# Reading an antibody interface with cystatin-B

The target is cystatin-B: MPIVGGPGQAKEADASIQQICNKIKACAEKKAGVNFSLFKAISYKTQVVAGTNYFIKVHVGGDVYAHVRVLNLSSNGGELQLTSIKYPKILSDPIEYF

The starting antibody Fv, with heavy (HC) and light (LC) chains each numbered sequentially: VH: EVQLVESGGGLVQPGGSLRLSCAASGFTFSDDYMHWVRQAPGKGLEWVASIKLNDGSTSYADSVKGRFTISADTSKNTAYLQMNSLRAEDTAVYYCARDNPEYVISDNFGPFAYWGQGTLVTVSS VL: DIQMTQSPSSLSASVGDRVTITCRASQSIVAFLAWYQQKPGKAPKLLIYSAQILQSGVPSRFSGSRSGTDFTLTISSLQPEDFATYYCQQSRNLPLTFGQGTKVEIK

The two are predicted to dock like this:
Amino acid sequence: MPIVGGPGQAKEADASIQQICNKIKACAEKKAGVNFSLFKAISYKTQVVAGTNYFIKVHVGGDVYAHVRVLNLSSNGGELQLTSIKYPKILSDPIEYF
Amino acid sequence: EVQLVESGGGLVQPGGSLRLSCAASGFTFSDDYMHWVRQAPGKGLEWVASIKLNDGSTSYADSVKGRFTISADTSKNTAYLQMNSLRAEDTAVYYCARDNPEYVISDNFGPFAYWGQGTLVTVSS
Amino acid sequence: DIQMTQSPSSLSASVGDRVTITCRASQSIVAFLAWYQQKPGKAPKLLIYSAQILQSGVPSRFSGSRSGTDFTLTISSLQPEDFATYYCQQSRNLPLTFGQGTKVEIK
């Protein structure tokens, strides 16, 4: 029996993941204390909860990346909450659950 | 308010042992690190050891490896540095330090947002 | 090991001066760089982390910047309380390493 909320494999980001990033960019900038001139989603993992947690590797310019955790609550029809950010990161840092 | 308080420093002869304690208050343990940093009189800062609080994994500077042991007791909110086979060059003020446990843990091992006041260890015959 | 080379080792300045301290890493540390201030007999105090993020409670006259492996701490208008020793520190790789320090003295 698969474990609900268990880890998934990392996937390349697509337009839908980029749209998630676009919606939470301002909150990520506020929490990190920097303005990101680039905020391009690179890869992600998901985790089933009462909704979906997205763990997204985001390119923020040059050799610098960030890892964000975004909660999409199924009960809210896709309301997104930035719940955590780790910054700075590098390309070779794997996107992991946190 | 977050506080770190070191204790256990003192005068010891070469080859002796001391155990330093770092009592923490004002935060709950996270997946962050606790660190020991030392400063010899009139000298700069030197990283000594780190422990990751969640899994207990440890790292040491080459200068202390095999002689010093970092540990933590999460139930007492306290980190320790057991120092064995002490040498004159271990004479320093020893600080404990840690990252800000707030929302964003943005760095691999730091930054060191909180520091104790330091405890002096003097190794002299 | 990553060596952090700080310059200058000391400087003399007057209140109101613009002060610049540099730190060079021996290899890439991305933005894993912090700046600390230490006054005699006191623990270091975090000023800047992630190369350019100002720690809460630190005056806005302090700023950090990065160009490749070169990092700069700037004090835009030196105040009497800023006379201290400043250290950079990389947190990219073990062992964690500090620059040798820059003592800022009153002229």

All structures and binding changes here are computational predictions, not experimental observations.

## Around target Tyr87

HC Ser106, in CDR-H3, rests against target Tyr87, while LC Ser28, in CDR-L1, grazes target Asp63. Is HC S106D with LC S28G a predicted gain or loss for binding? Seemingly a loss, so the starting design remains the reference, the best so far. The candidate has no reliable pose, and either substitution could be responsible.

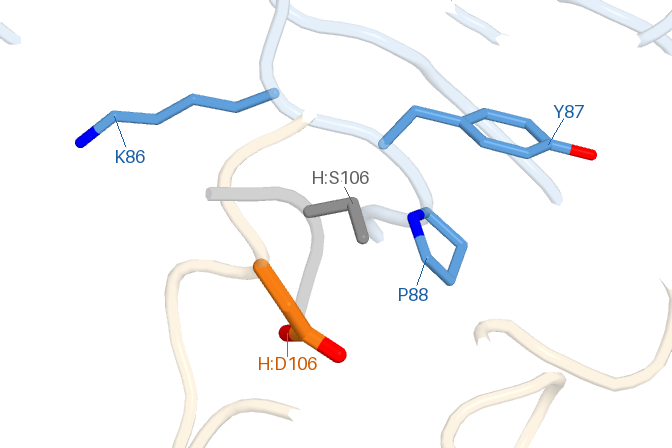
HC S106D near target Lys86, Tyr87 and Pro88, with the old side chain gray, the new one orange and target residues blue. These views use one predicted model apiece and draw its polar contacts as dashes; the description keeps to bonds found in a majority of the models.

LC Leu54, in CDR-L2, has no stable contact with the target. Would LC L54R hurt the binder's predicted grip? No, it should hold steady, and the reference stays. Arginine's placement is uncertain, but a side chain outside the contact area plausibly has little to lose.

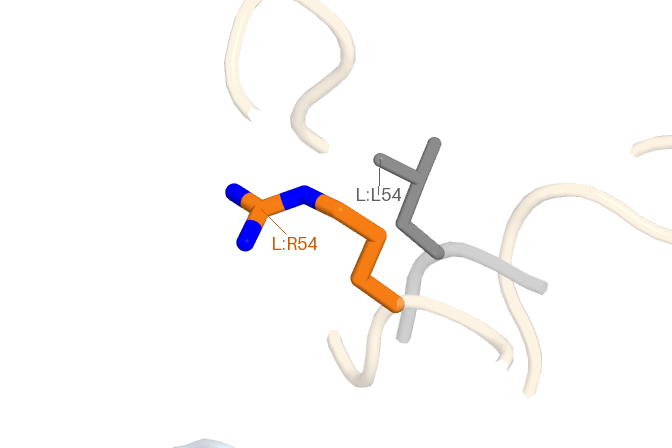
LC L54R, with no target residue close enough to draw.

Were the binder to carry HC S106A, removing the hydroxyl from the serine against target Tyr87, how would it fare? Likely worse than the reference. No dependable pose emerges, though the loss suggests that the hydroxyl is useful in this setting.

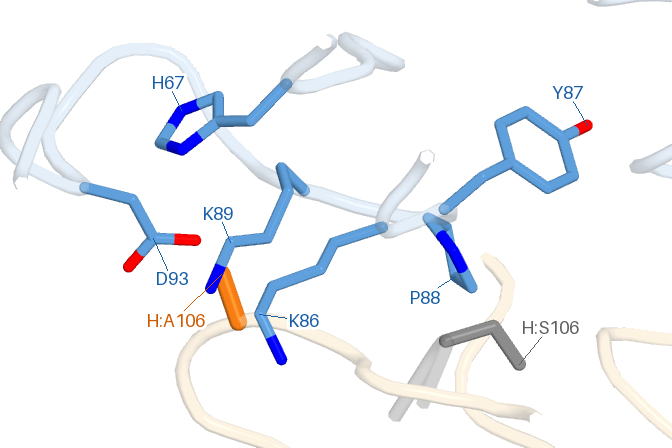
HC S106A laid onto the earlier design's pose, near target Tyr87, Pro88 and Lys89.

How would you categorise HC S106Y, which puts an aromatic ring at that same contact with target Tyr87? Affinity-reducing, by prediction, and again without a trustworthy pose. Both smaller and larger replacements fare worse, so serine may offer the size and polarity that suit the starting interface.

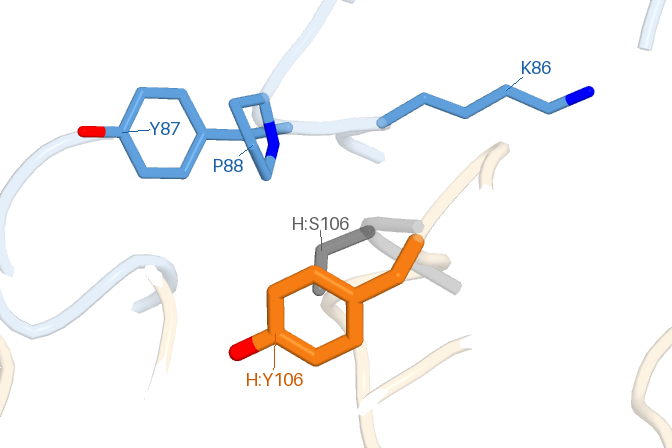
HC S106Y beside target Lys86, Tyr87 and Pro88.

## CDR-L2 and the target's helix end

LC Ile53 lies against target Val34 and Tyr87, both in loops. What does LC I53L do to binding? It is predicted to weaken it, and the pose is unresolved. Leucine is similarly hydrophobic but branches farther from the backbone, so shape may be the difficulty.

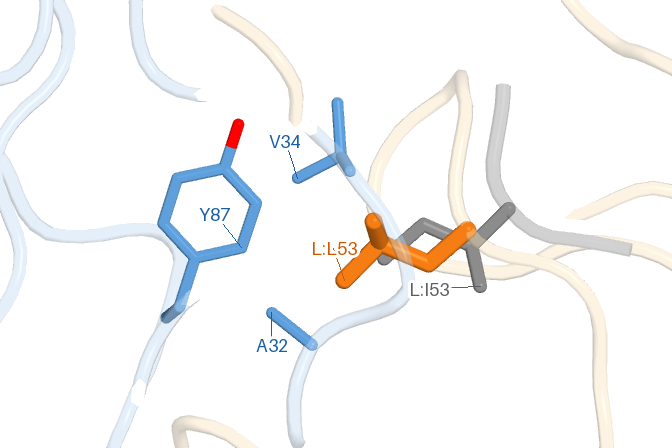
LC I53L near target Ala32, Val34 and Tyr87.

Is LC I53G, which removes the side chain touching target Val34 and Tyr87, a gain or a loss in the model? Seemingly a gain, and this candidate becomes the reference. Gly53 only brushes target Ala32, Gly33 and Val34, where a helix gives way to a loop. Shedding bulk may let CDR-L2 settle closer, which would also explain why leucine does not help.

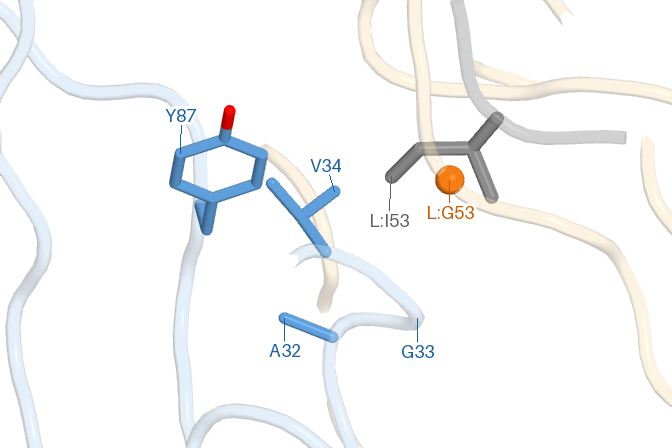
LC I53G with target Ala32, Gly33, Val34 and Tyr87.

HC Tyr103, in CDR-H3, contacts target Lys31 and Ser84, and LC Gly53 skims target Ala32 to Val34. Would HC Y103L with LC G53H hurt the predicted grip? Yes, severely, and no convincing pose is found. Histidine may crowd the space glycine has cleared, although this pair alone cannot assign blame.

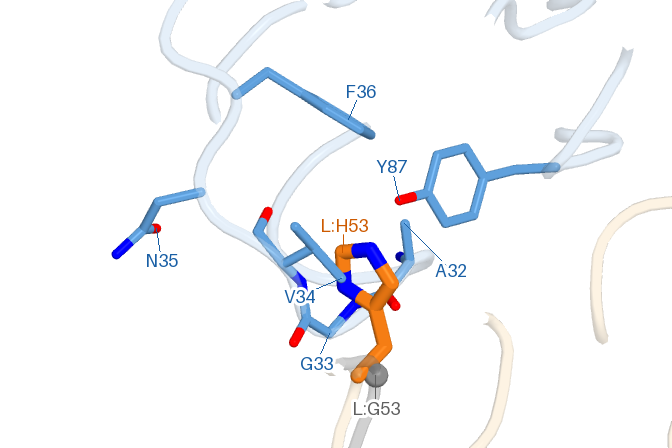
LC G53H laid onto the earlier design's pose, near target Ala32, Gly33, Val34 and Tyr87.

LC Gln52 lightly touches target Gly33 and Val34. Were the binder to carry LC Q52N with HC Y103L, again replacing the tyrosine on target Lys31 and Ser84, how would it fare? Likely on par with the reference, which is retained. Leu103 makes no lasting contact, while the shorter amide of Asn52 sits against target Val34 and hydrogen-bonds to target Tyr87. These effects may cancel, but tolerance of leucine here points toward histidine as the previous candidate's problem.

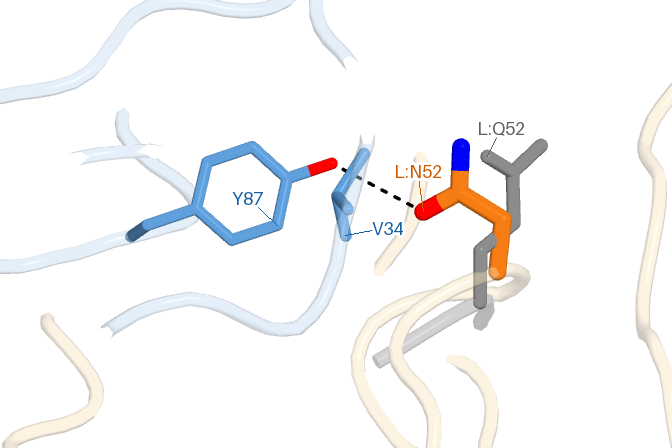
LC Q52N with target Val34 and Tyr87.

LC Tyr49, a framework residue, leans on target Ala32 and hydrogen-bonds to the backbone of target Lys31 and Ala32; LC Gln52 grazes target Gly33 and Val34. How would you categorise LC Y49N with LC Q52F? Affinity-reducing in the prediction, with no reliable pose. Asparagine may be too short to reach the helix end, or phenylalanine too bulky for its place; the two cannot be separated.

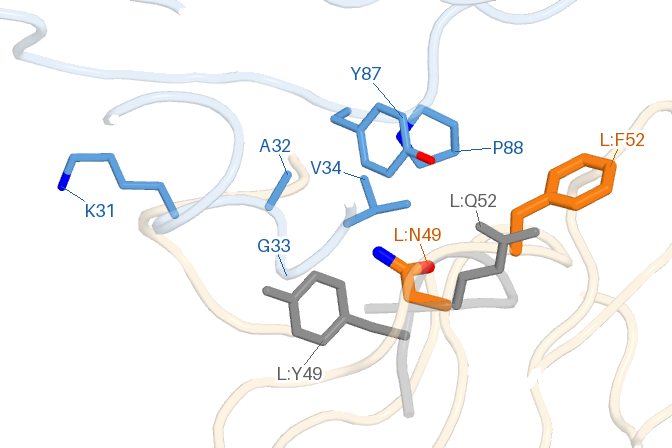
LC Y49N and LC Q52F near target Lys31, Ala32, Val34 and Tyr87.

## CDR-H3 and CDR-L2 along the target backbone

HC Ile105 makes glancing contact with target Ile85, Lys86 and Tyr87, where a strand runs into a loop. What does HC I105K do to predicted binding? Nothing notable, and it is not adopted. Lys105 forms a backbone-to-backbone hydrogen bond with target Tyr87. That bond needs no particular side chain, perhaps explaining why the added charge matters little.

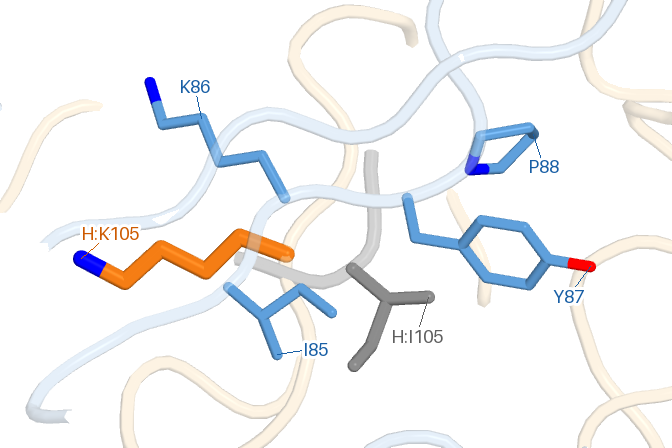
HC I105K alongside target Ile85, Lys86, Tyr87 and Pro88.

HC Y103R replaces the tyrosine on target Lys31 and Ser84, and LC G53R the glycine skimming target Ala32 to Val34. Is the pair a computed gain or loss? Seemingly a large loss, with no credible pose. Arg53 may reintroduce crowding, and Arg103 may repel target Lys31, but neither is tested alone.

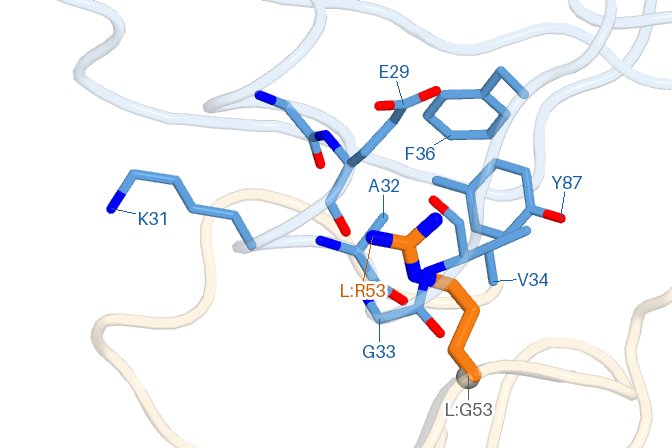
LC G53R laid onto the earlier design's pose, near target Lys31, Ala32, Gly33 and Val34.

LC Leu54 now just reaches target Gly33. Would LC L54G hurt the predicted grip? No, it should stay about the same, so leucine is kept. Gly54 hydrogen-bonds to target Gly33, backbone to backbone. With arginine also neutral earlier, the side chain here appears unimportant.

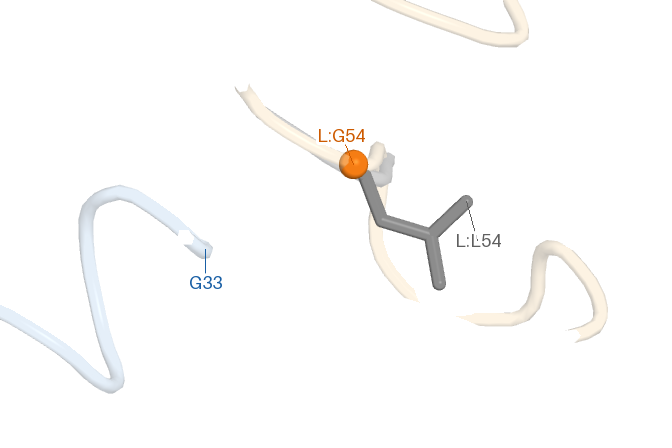
LC L54G next to target Gly33.

LC Ser50, in CDR-L2, presses against target Tyr87 and Pro88 and hydrogen-bonds to the backbone of that tyrosine. Were the binder to carry LC S50G, how would it fare? Likely far better than the reference, which it replaces. Gly50 still hydrogen-bonds to target Tyr87, using its own backbone, and LC Tyr49 now also rests against that residue. Removing the side chain probably lets the surfaces fit more snugly.

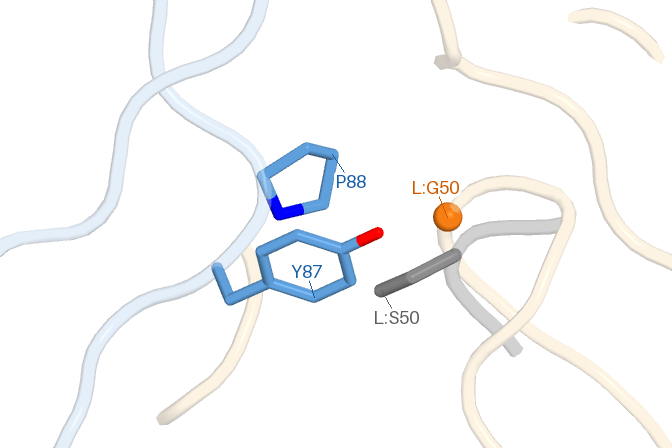
LC S50G with target Tyr87 and Pro88.

In this reference, HC Tyr103 has no persistent contact and HC Ser106 only brushes target Lys89. How would you categorise HC Y103L with HC S106A? Affinity-neutral, as modelled, so neither is kept. Leu103 grazes target Lys31, Ile85 and Lys86, Ala106 has no steady partner, and LC Leu54 settles against target Gly33. Alanine may be tolerated now because serine no longer rests on target Tyr87.

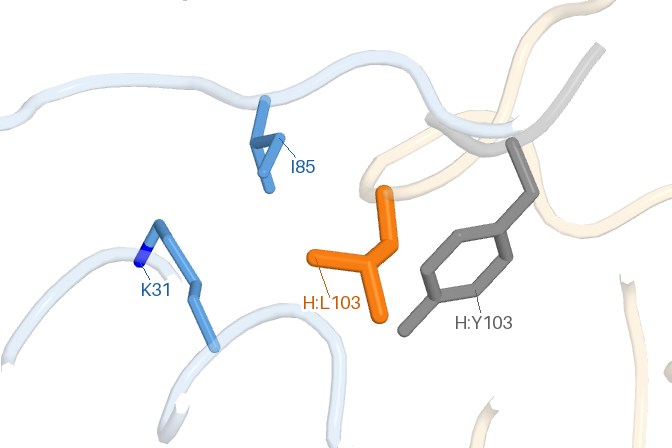
HC Y103L near target Lys31 and Ile85, with the old binder laid onto the new pose.

HC Phe112, in CDR-H3, has no regular target contact, while LC Gln52 skims target Gly33, Val34 and Tyr87. What does HC F112R with LC Q52N do to binding? It is predicted to strengthen it, and both are kept. Arg112 likewise has no regular contact, while Asn52 again meets target Val34 and hydrogen-bonds to target Tyr87. Meanwhile, LC Val30 loses its contact with target Asp63, and LC Gly50 its hydrogen bond. Asparagine offers the more visible explanation, but an indirect contribution from arginine cannot be excluded.

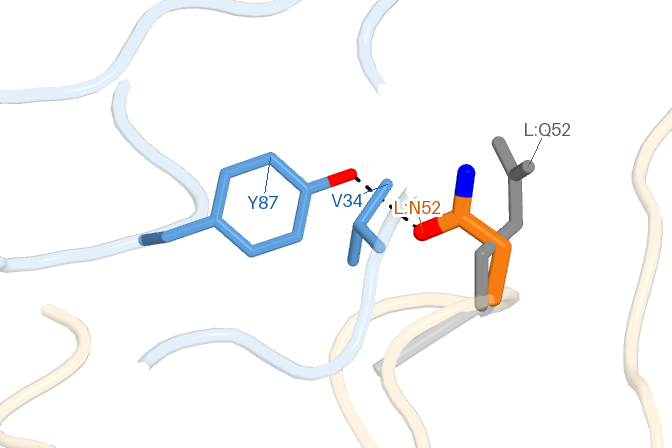
LC Q52N beside target Val34 and Tyr87.

## The interface as a whole

The best design carries LC S50G, Q52N and I53G with HC F112R: VH: EVQLVESGGGLVQPGGSLRLSCAASGFTFSDDYMHWVRQAPGKGLEWVASIKLNDGSTSYADSVKGRFTISADTSKNTAYLQMNSLRAEDTAVYYCARDNPEYVISDNFGPRAYWGQGTLVTVSS VL: DIQMTQSPSSLSASVGDRVTITCRASQSIVAFLAWYQQKPGKAPKLLIYGANGLQSGVPSRFSGSRSGTDFTLTISSLQPEDFATYYCQQSRNLPLTFGQGTKVEIK

Its predicted binding is far better than that of the starting design, with moderate confidence in the modelled interface.

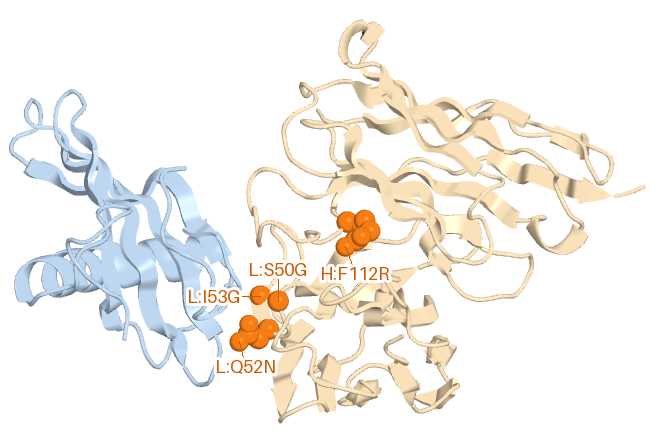
The whole final complex, target pale blue and binder pale orange, with side chains that differ from the start as orange spheres.

The predictions favor a compact CDR-L2 against target Gly33, Val34 and Tyr87: glycine at LC 50 and 53 and, less certainly, a short amide at LC 52. Beside it, LC Tyr49 supplies a ring and a hydrogen bond at target Ala32, and LC Leu54 bonds to target Gly33 through its backbone.

Other contacts persist without being tested by substitution. Hydrophobic LC Val30, Ala31 and Phe32 cover target Pro88 and Ile90, LC Arg66 forms a salt bridge with target Asp63, and HC Val104 lies against target Lys86. HC Tyr103 meets target Lys31, though it appears replaceable by leucine in some combinations.

The predictions argue against bulk at LC 53, replacing LC Tyr49 and Gln52 together with asparagine and phenylalanine, and changing HC Ser106 while it rests on target Tyr87. Above all, they favor leaving room for the binder's backbone to approach the target's loops.